# An antibody Fv against an antibiotic biosynthesis monooxygenase: residue edits at a helical site

## Target, antibody and site

The target is an antibiotic biosynthesis monooxygenase from the Terrabacteria group, and the sequence shown may be one domain of it.

Target sequence: MMVLARIRQGDEEQFEAAYAEVTAKVAGTPGHIRDELLRPTADDDRYILLSEWENTAAFLAWEDAPIHKQTTTPLRPYWAGAVERNIHEVAYSLKEI

Starting antibody Fv: VH: EVQLVESGGGLVQPGGSLRLSCAASGFTSSLYSYHWVRQAPGKGLEWLGEIWVNNSVTDYADSVKGRFTISADTSKNTAYLQMNSLRAEDTAVYYCARTEYSYETGRRSYWGQGTLVTVSS VL: DIQMTQSPSSLSASVGDRVTITCRASQDIYTLLAWYQQKPGKAPKLLIYSASRLESGVPSRFSGSGSGTDFTLTISSLQPEDFATYYCQQSDDYPRTFGQGTKVEIK

Structure prediction before any mutation:
Amino acid sequence: MMVLARIRQGDEEQFEAAYAEVTAKVAGTPGHIRDELLRPTADDDRYILLSEWENTAAFLAWEDAPIHKQTTTPLRPYWAGAVERNIHEVAYSLKEI
Amino acid sequence: EVQLVESGGGLVQPGGSLRLSCAASGFTSSLYSYHWVRQAPGKGLEWLGEIWVNNSVTDYADSVKGRFTISADTSKNTAYLQMNSLRAEDTAVYYCARTEYSYETGRRSYWGQGTLVTVSS
Amino acid sequence: DIQMTQSPSSLSASVGDRVTITCRASQDIYTLLAWYQQKPGKAPKLLIYSASRLESGVPSRFSGSGSGTDFTLTISSLQPEDFATYYCQQSDDYPRTFGQGTKVEIK
Repeated sequence: MMVLARIRQGDEEQFEAAYAEVTAKVAGTPGHIRDELLRPTADDDRYILLSEWENTAAFLAWEDAPIHKQTTTPLRPYWAGAVERNIHEVAYSLKEI
Repeated sequence: EVQLVESGGGLVQPGGSLRLSCAASGFTSSLYSYHWVRQAPGKGLEWLGEIWVNNSVTDYADSVKGRFTISADTSKNTAYLQMNSLRAEDTAVYYCARTEYSYETGRRSYWGQGTLVTVSS
Repeated sequence: DIQMTQSPSSLSASVGDRVTITCRASQDIYTLLAWYQQKPGKAPKLLIYSASRLESGVPSRFSGSGSGTDFTLTISSLQPEDFATYYCQQSDDYPRTFGQGTKVEIK
């Protein structure tokens, strides 16, 4: 799962701190694998919130559950406009060693 | 092949009680929730509440909180709606719905055909 | 509670028409919006969840879009079986709430 979002100018450090707290609460959820936050570079102005799950159903169940709103609400004040949400399946993964 | 069948509807006087059942068959997922939704004659849909069967967490609409209780019996594959202190405005068709999560199908939503509850003196 | 307001309340259209229905939430609901179709005497049928994801078996002429507070259901070419009432529902917060419905009738 991937969320692409612009963050309010000047709030980047606070947003990244809030993200770390949110991902700590998600860790251990059945089917959750890991989360990553990608900062924009010169080619784009959006952060990418990557969330990796064993399957789409595990993610959708968490997203539909009461804990989702409670867990993710701290991030919403930081959005600068509409967000884009996408779900993809991993088609290929190369692991070293 | 999968089915939800509501039962227990009927005529009841104001202040009375009624228990609706939602019998599920043909489902194989271990992760799912039940919803109850009603529709008064000629009116729109009203969500009443939900139970997540894995942890028994429930939530209710304000219009029924304190009067209605949702429960589930996993050994019977059945959800229940206990309705107490019934009022004329509770007259509606009551639907049960089930949202299921599985690797094979992802997220699927299923609905019963509804059962009519009439609250009339 | 989050209020969901649909527009229009009803519309008349001909087979083949493009139909657009909107739904507005009283607060930000992210992308957690569903669209249901209901025919008289029948249970609702889920068409779209998460604003834009089609439920299995739903024809591709149905599409959804939006995030935040404003959402749209589009039927690209209306078919005879599409005359029904359509409801949006938010699933961001409890209680879940439906819009008041949009009736699509034959012109």

Numbering is sequential along each chain. Every effect reported here rests on an interface score computed by a structure prediction model, and the structures are modelled too; nothing is measured.

The modelled site is largely helical, running from Thr56 to Arg76 of the target, with Arg85 and Ile87 on neighbouring strands. It mixes small and apolar residues (Ala57, Leu60, Ala61, Ala65, Pro66) with acidic Glu63 and Asp64 and basic Lys69, Arg76 and Arg85.

In the starting model, VH covers the apolar and acidic part. Trp52 packs against Ala61, Asp64, Ala65 and Pro66, Tyr101 contacts Leu60, Ala61 and Asp64, and Arg107 forms a salt bridge with Asp64. VL lies over the basic part, where Asp92 and Asp93 pair with Lys69, and Asp92 also with Arg76. Each round below edits the parent, the best design so far.

## VH Trp52 and the CDR-H3 arginine

Consider VH Trp52 to Phe with VH Arg107 to Lys. Relative to the parent, the affinity of this binder for the target is predicted to be lowered, so the parent stands. Trp52 in CDR-H2 packs on Ala61, Asp64, Ala65 and Pro66, while Arg107 in CDR-H3 pairs with Asp64 and covers Leu60. The model places neither new side chain with confidence. Phe is smaller than Trp and may cover less of this surface; Lys keeps the positive charge, so charge alone does not account for the result.

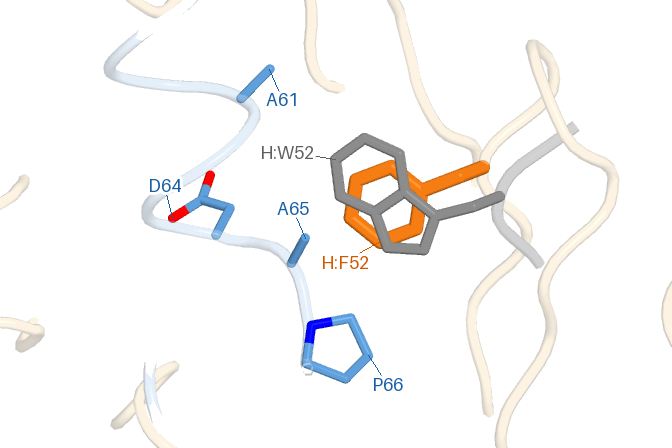
VH Trp52 to Phe, with the old side chain in gray, the new one in orange and target residues Ala61, Asp64, Ala65 and Pro66 in blue. These views use one predicted model apiece and draw its polar contacts as dashes; some don't hold up in repeat predictions, and the text doesn't count them.

From what the model says, VH Gly106 to Pro together with VH Arg107 to Glu likely diminishes binding, and by a wide margin. The parent is kept. Gly106 makes only slight contact with Ala57, whereas Arg107 holds the salt bridge to Asp64. No reliable placement emerges for either replacement. Glu would bring negative charge towards an acidic residue, a probable part of the loss, though the share due to Pro106 cannot be separated.

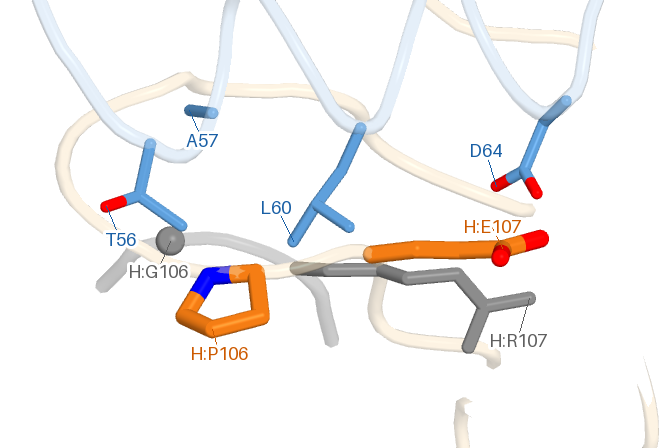
VH Arg107 to Glu and Gly106 to Pro, laid onto the earlier design's pose, with target residues Thr56, Ala57, Leu60 and Asp64.

## The VL loops and framework position 49

Binding after VL Thr31 to Phe, Leu32 to Phe and Glu55 to Gln is predicted to be much stronger, and this triple edit becomes the parent. In CDR-L1, residue 31 packs on Arg85 before and after, while residue 32 keeps Glu63 and adds His68. Tyr30 of VL also gains Arg76. Position 55 in CDR-L2 has no steady contact in either model. Two larger aromatic side chains plausibly cover more of the target, even though the Ser67 hydrogen bond to the backbone of Val83 and the packing of Asp92 on Lys69 are lost. The three edits are not tested apart.

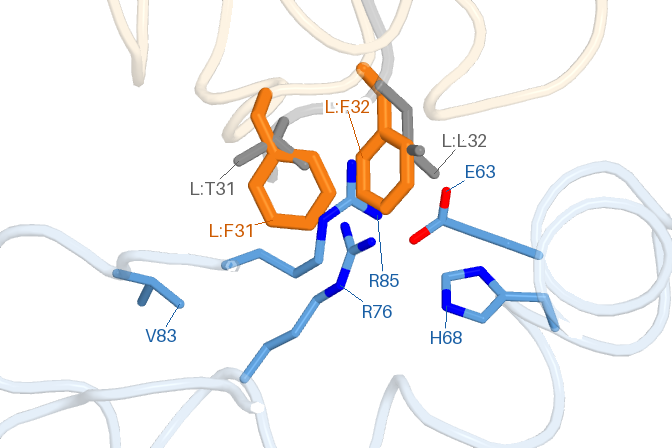
VL Leu32 to Phe and Thr31 to Phe, with target residues Glu63, His68, Arg76, Val83 and Arg85.

When VL Tyr49 to Met, Asp93 to Trp and Tyr94 to Phe are introduced, the complex with the target is predicted to be weaker, and the parent is unchanged. Framework Tyr49 packs on Leu60; Met49 only grazes Asp64. In CDR-L3, Asp93 gives up its salt bridge with Lys69, and Trp93 packs on Thr73 instead. Phe94 keeps the contact with Pro66. Losing an acidic partner for Lys69 is a likely contributor, but the edits are tested only together.

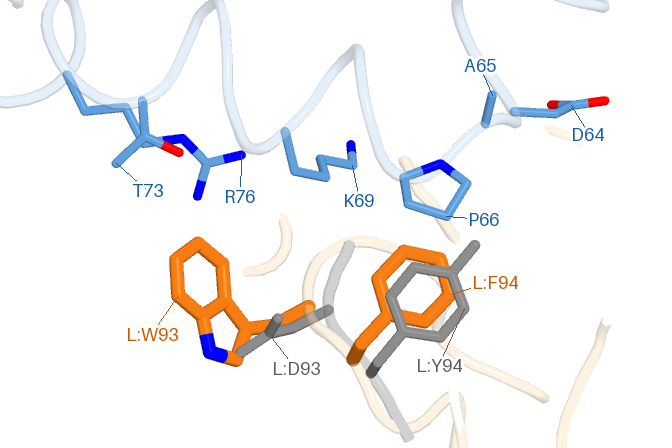
VL Tyr94 to Phe and Asp93 to Trp, with target residues Asp64, Ala65, Pro66, Lys69, Thr73 and Arg76.

## VH Ser102 and its neighbours

Consider VH Ser102 to Asp, a single edit in CDR-H3. Relative to the parent, the affinity of this binder for the target is predicted to be neither raised nor lowered, and the parent is retained. Ser102 sits at the margin, with a faint contact to Ala57, and Asp102 does much the same. Val57 of VH newly packs on Pro66, without visible benefit. With so little contact at stake, a small effect is unsurprising.

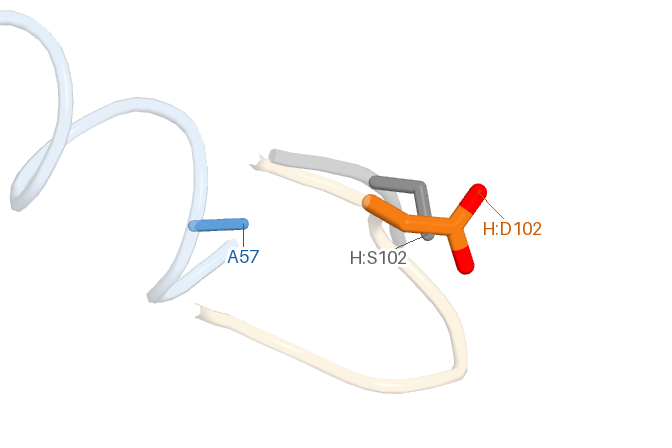
VH Ser102 to Asp, with target residue Ala57.

From what the model says, VH Arg107 to Asn with VL Phe32 to Ile likely diminishes binding severely, so the parent carries on. Arg107 provides the salt bridge to Asp64 and packing on Leu60; Phe32 packs on Glu63 and His68. Neither Asn107 nor Ile32 is placed with confidence. Asn has no charge to pair with Asp64, and Ile lacks an aromatic ring; either change could contribute.

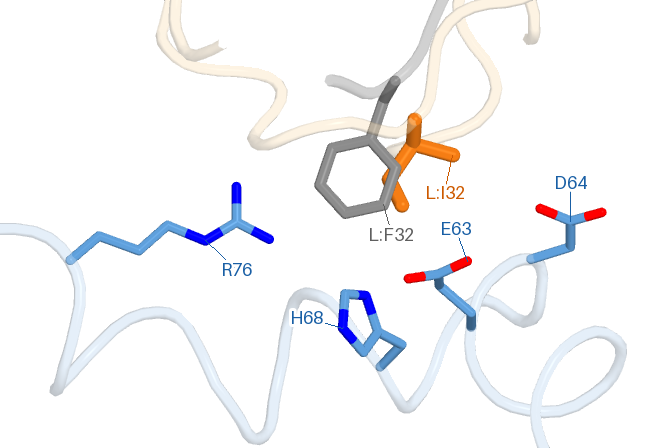
VL Phe32 to Ile, with target residues Glu63, Asp64, His68 and Arg76.

Binding after VH Ser102 to Phe is predicted to be far weaker, and the parent is not replaced. The direct contact is again a light touch on Ala57. What changes is nearby: Arg107 of VH no longer packs on Leu60. Since Asp is tolerated here, the bulk of Phe is the likelier problem, perhaps by disturbing its neighbours in CDR-H3.

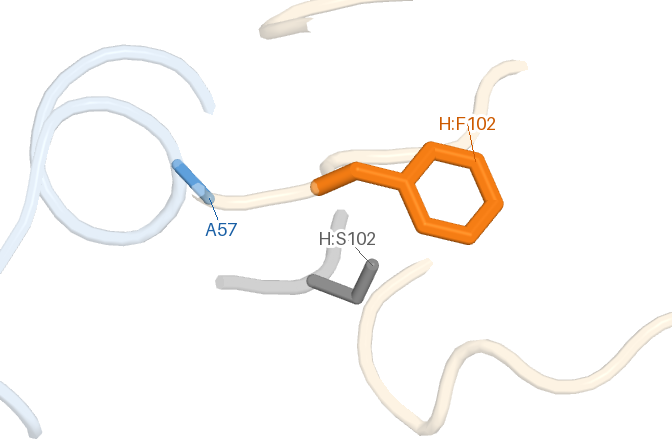
VH Ser102 to Phe, with target residue Ala57.

## Aromatic contacts of VH and VL

When VH Trp52 to Gly, Asp59 to Tyr and Tyr101 to Thr are introduced, the complex with the target is predicted to be much weaker; the parent remains. Trp52 and Tyr101 together cover Leu60, Ala61, Asp64, Ala65 and Pro66, and Tyr101 also hydrogen-bonds to Asp64. Asp59 merely brushes Pro66. All three new residues lack a dependable placement. Removing two large aromatic side chains probably strips away much of the VH contact, though the part played by Tyr59 is unknown.

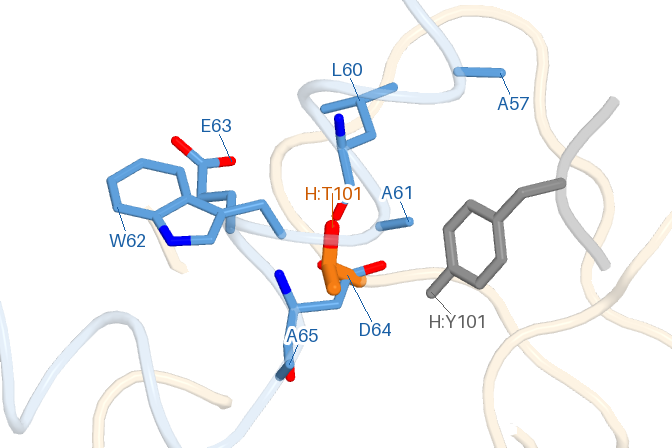
VH Tyr101 to Thr, laid onto the earlier design's pose, with target residues Ala57, Leu60, Ala61, Trp62, Glu63, Asp64 and Ala65.

Consider VH Trp52 to Ile with VL Tyr30 to Phe. Relative to the parent, the affinity of this binder for the target is predicted to be lowered sharply, and the parent holds. Trp52 has the same broad contact as before, and Tyr30 packs on Arg76 and Trp79. The model is unsure where Ile52 and Phe30 sit. Ile is smaller than Trp and not aromatic, which may matter most, since Phe30 differs from Tyr only by a hydroxyl; the pair does not settle this.

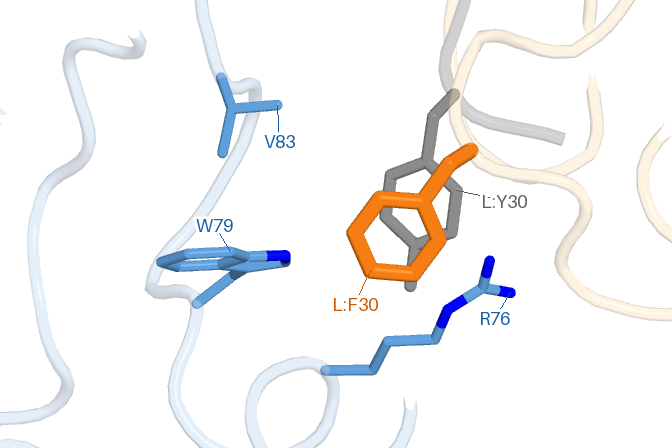
VL Tyr30 to Phe, with target residues Arg76, Trp79 and Val83.

From what the model says, VL Phe31 to Arg with VL Tyr49 to Trp likely diminishes binding by a large amount. The parent goes forward unaltered. Phe31 packs on Arg85 and Tyr49 on Leu60, and neither replacement is modelled in a trustworthy position. Arg31 would put a positive charge near the target's own Arg85, a plausible source of repulsion. The contribution of Trp49 stays open.

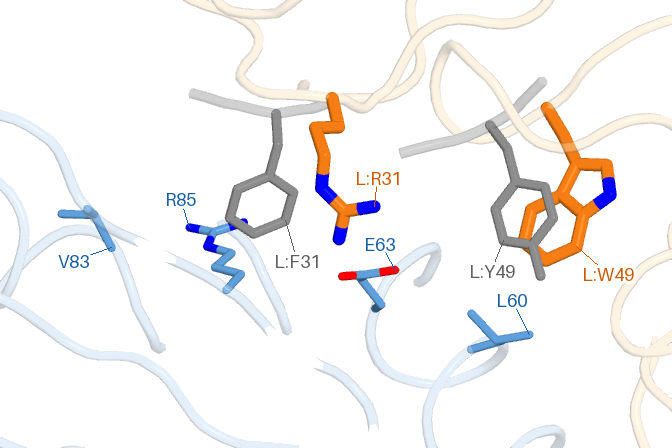
VL Phe31 to Arg and Tyr49 to Trp, with target residues Leu60, Glu63, Val83 and Arg85.

## Charged and aromatic positions in the CDRs

Binding after VH Glu100 to Asp, VH Arg107 to Glu and VL Asp92 to Tyr is predicted to be far weaker, leaving the parent in place. Glu100 has no steady target contact. Arg107 pairs with Asp64, and Asp92 pairs with Lys69 and Arg76. None of the new side chains has a well-supported position. Two charge-paired positions lose their matching charge at once, which probably explains much of the drop, without showing which counts more.

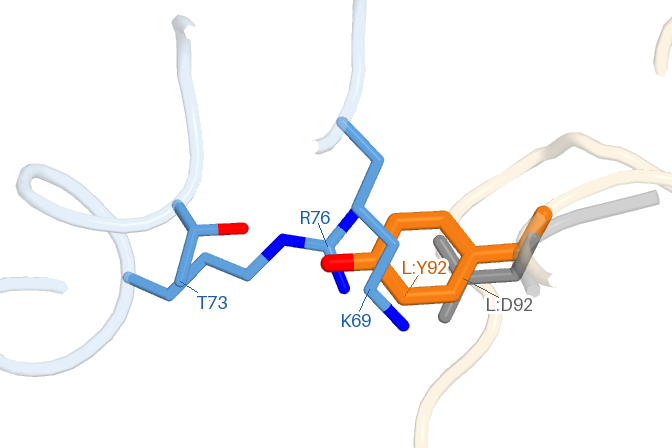
VL Asp92 to Tyr, laid onto the earlier design's pose, with target residues Lys69, Thr73 and Arg76.

When VH Tyr103 to Pro, VL Phe31 to Asn and VL Phe32 to Asp are introduced, the complex with the target is predicted to be much weaker, and the parent survives. Pro103 still packs on Asn55, and Asn31 on Arg85. Asp32 gains a salt bridge with Arg85 but lies near Glu63, of like charge, and no longer packs on His68. VL Tyr30 and Tyr94 pick up new hydrogen bonds, while VL Ser50 loses its own to Arg85. Repulsion from Glu63 may outweigh the gains, but the combined edit cannot prove it.

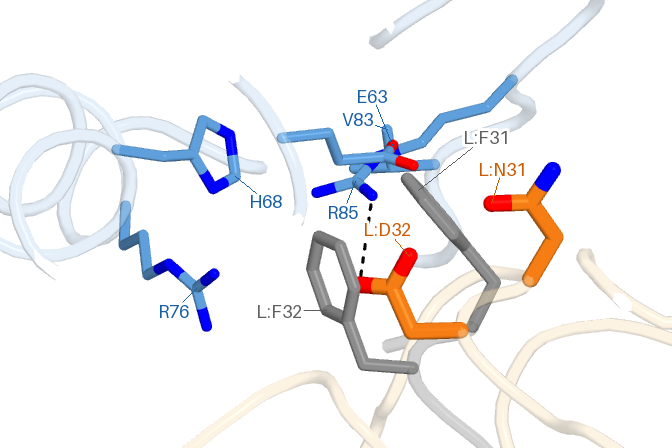
VL Phe32 to Asp and Phe31 to Asn, with target residues Glu63, His68, Arg76, Val83 and Arg85.

Consider VH Arg107 to Gly with VL Tyr94 to Leu. Relative to the parent, the affinity of this binder for the target is predicted to be lowered, and the parent persists. Gly107 keeps no steady contact, so the salt bridge to Asp64 and the packing on Leu60 both vanish. Leu94 still packs on Pro66. The missing charge at 107 is the clearer candidate cause.

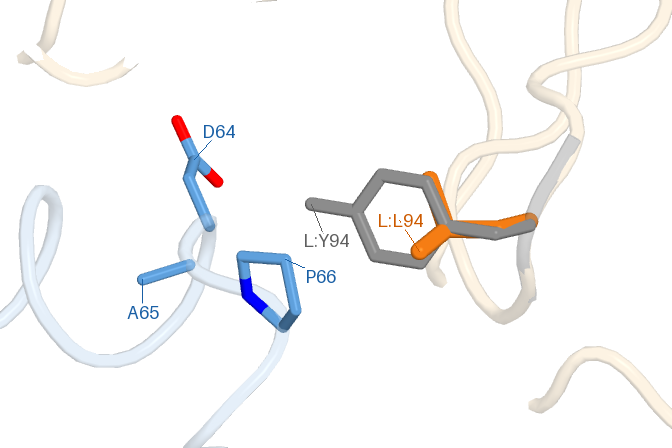
VL Tyr94 to Leu, with target residues Asp64, Ala65 and Pro66.

## VL position 49 and the CDR-L3 aromatic

From what the model says, VL Tyr49 to Asp likely enhances binding, and this single edit enters the parent. Tyr49 packs on Leu60, whereas Asp49 has no steady target contact. Arg107 of VH, meanwhile, now packs on Asp64 as well as pairing with it. The contacts do not fully explain the gain; they suggest only that the Tyr49 contact is dispensable.

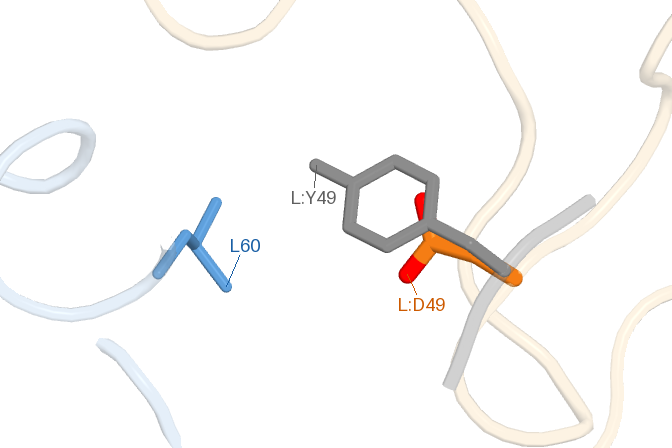
VL Tyr49 to Asp, with target residue Leu60.

Binding after VH Tyr103 to Gly and VL Tyr94 to Trp is predicted to be stronger, and both edits join the parent. Gly103 retains just a slight contact with Asn55 and Ala57 in place of Tyr103's packing on Asn55. Trp94 extends the Pro66 contact to Ala65 and Lys69. The backbone of VL Asp92 also gains a hydrogen bond to Lys69, while Asp93 stops packing there but keeps its salt bridge. The larger aromatic surface of Trp94 is a reasonable explanation, though Gly103 is not tested alone.

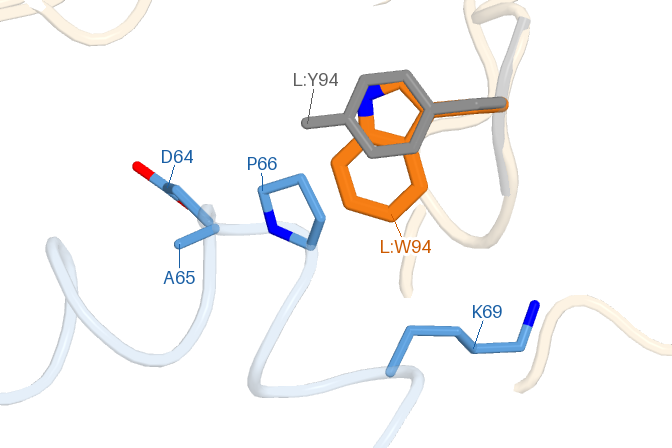
VL Tyr94 to Trp, with target residues Asp64, Ala65, Pro66 and Lys69.

## The assembled interface

This parent is the best design overall, predicted to bind far more strongly than the starting antibody. It carries VH Tyr103 to Gly and, in VL, Thr31 to Phe, Leu32 to Phe, Tyr49 to Asp, Glu55 to Gln and Tyr94 to Trp.

Best design: VH: EVQLVESGGGLVQPGGSLRLSCAASGFTSSLYSYHWVRQAPGKGLEWLGEIWVNNSVTDYADSVKGRFTISADTSKNTAYLQMNSLRAEDTAVYYCARTEYSGETGRRSYWGQGTLVTVSS VL: DIQMTQSPSSLSASVGDRVTITCRASQDIYFFLAWYQQKPGKAPKLLIDSASRLQSGVPSRFSGSGSGTDFTLTISSLQPEDFATYYCQQSDDWPRTFGQGTKVEIK

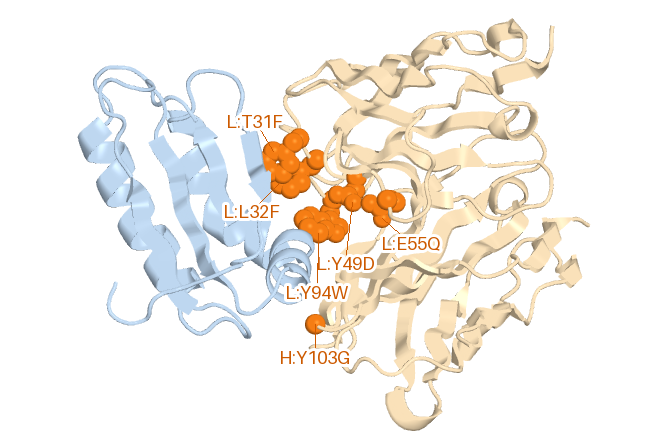
The whole final complex, with the target in pale blue, the binder in pale orange and the side chains that differ from the start as orange spheres.

## What this site asks of a binder

The predictions favor a binder that matches both the shape and the charge of the site. On VH, position 52 appears to want Trp over Ala61, Asp64 and Ala65: Phe, Gly and Ile all appear in weakened designs, though always beside other edits. Tyr101 serves the same region, and its one replacement, Thr, is likewise tested only in company. Position 107 favors Arg opposite Asp64. Lys, Glu, Asn and Gly all accompany losses, so a positive charge alone may not suffice. Position 102 is best kept small; Asp is neutral there, but Phe on its own is costly.

On VL, Phe at 31 and 32 suits the surface around Glu63, His68, Val83 and Arg85, with Arg at 31 and Asp at 32 best avoided. Acidic residues at 92 and 93 fit Lys69, and the one at 92 also fits Arg76; their replacements appear only in weakened combinations. Trp at 94 looks favorable over Ala65, Pro66 and Lys69, although its gain is shared with Gly103 on VH. Position 49 needs no target contact, and Asp there helps by itself for reasons the contacts leave unclear.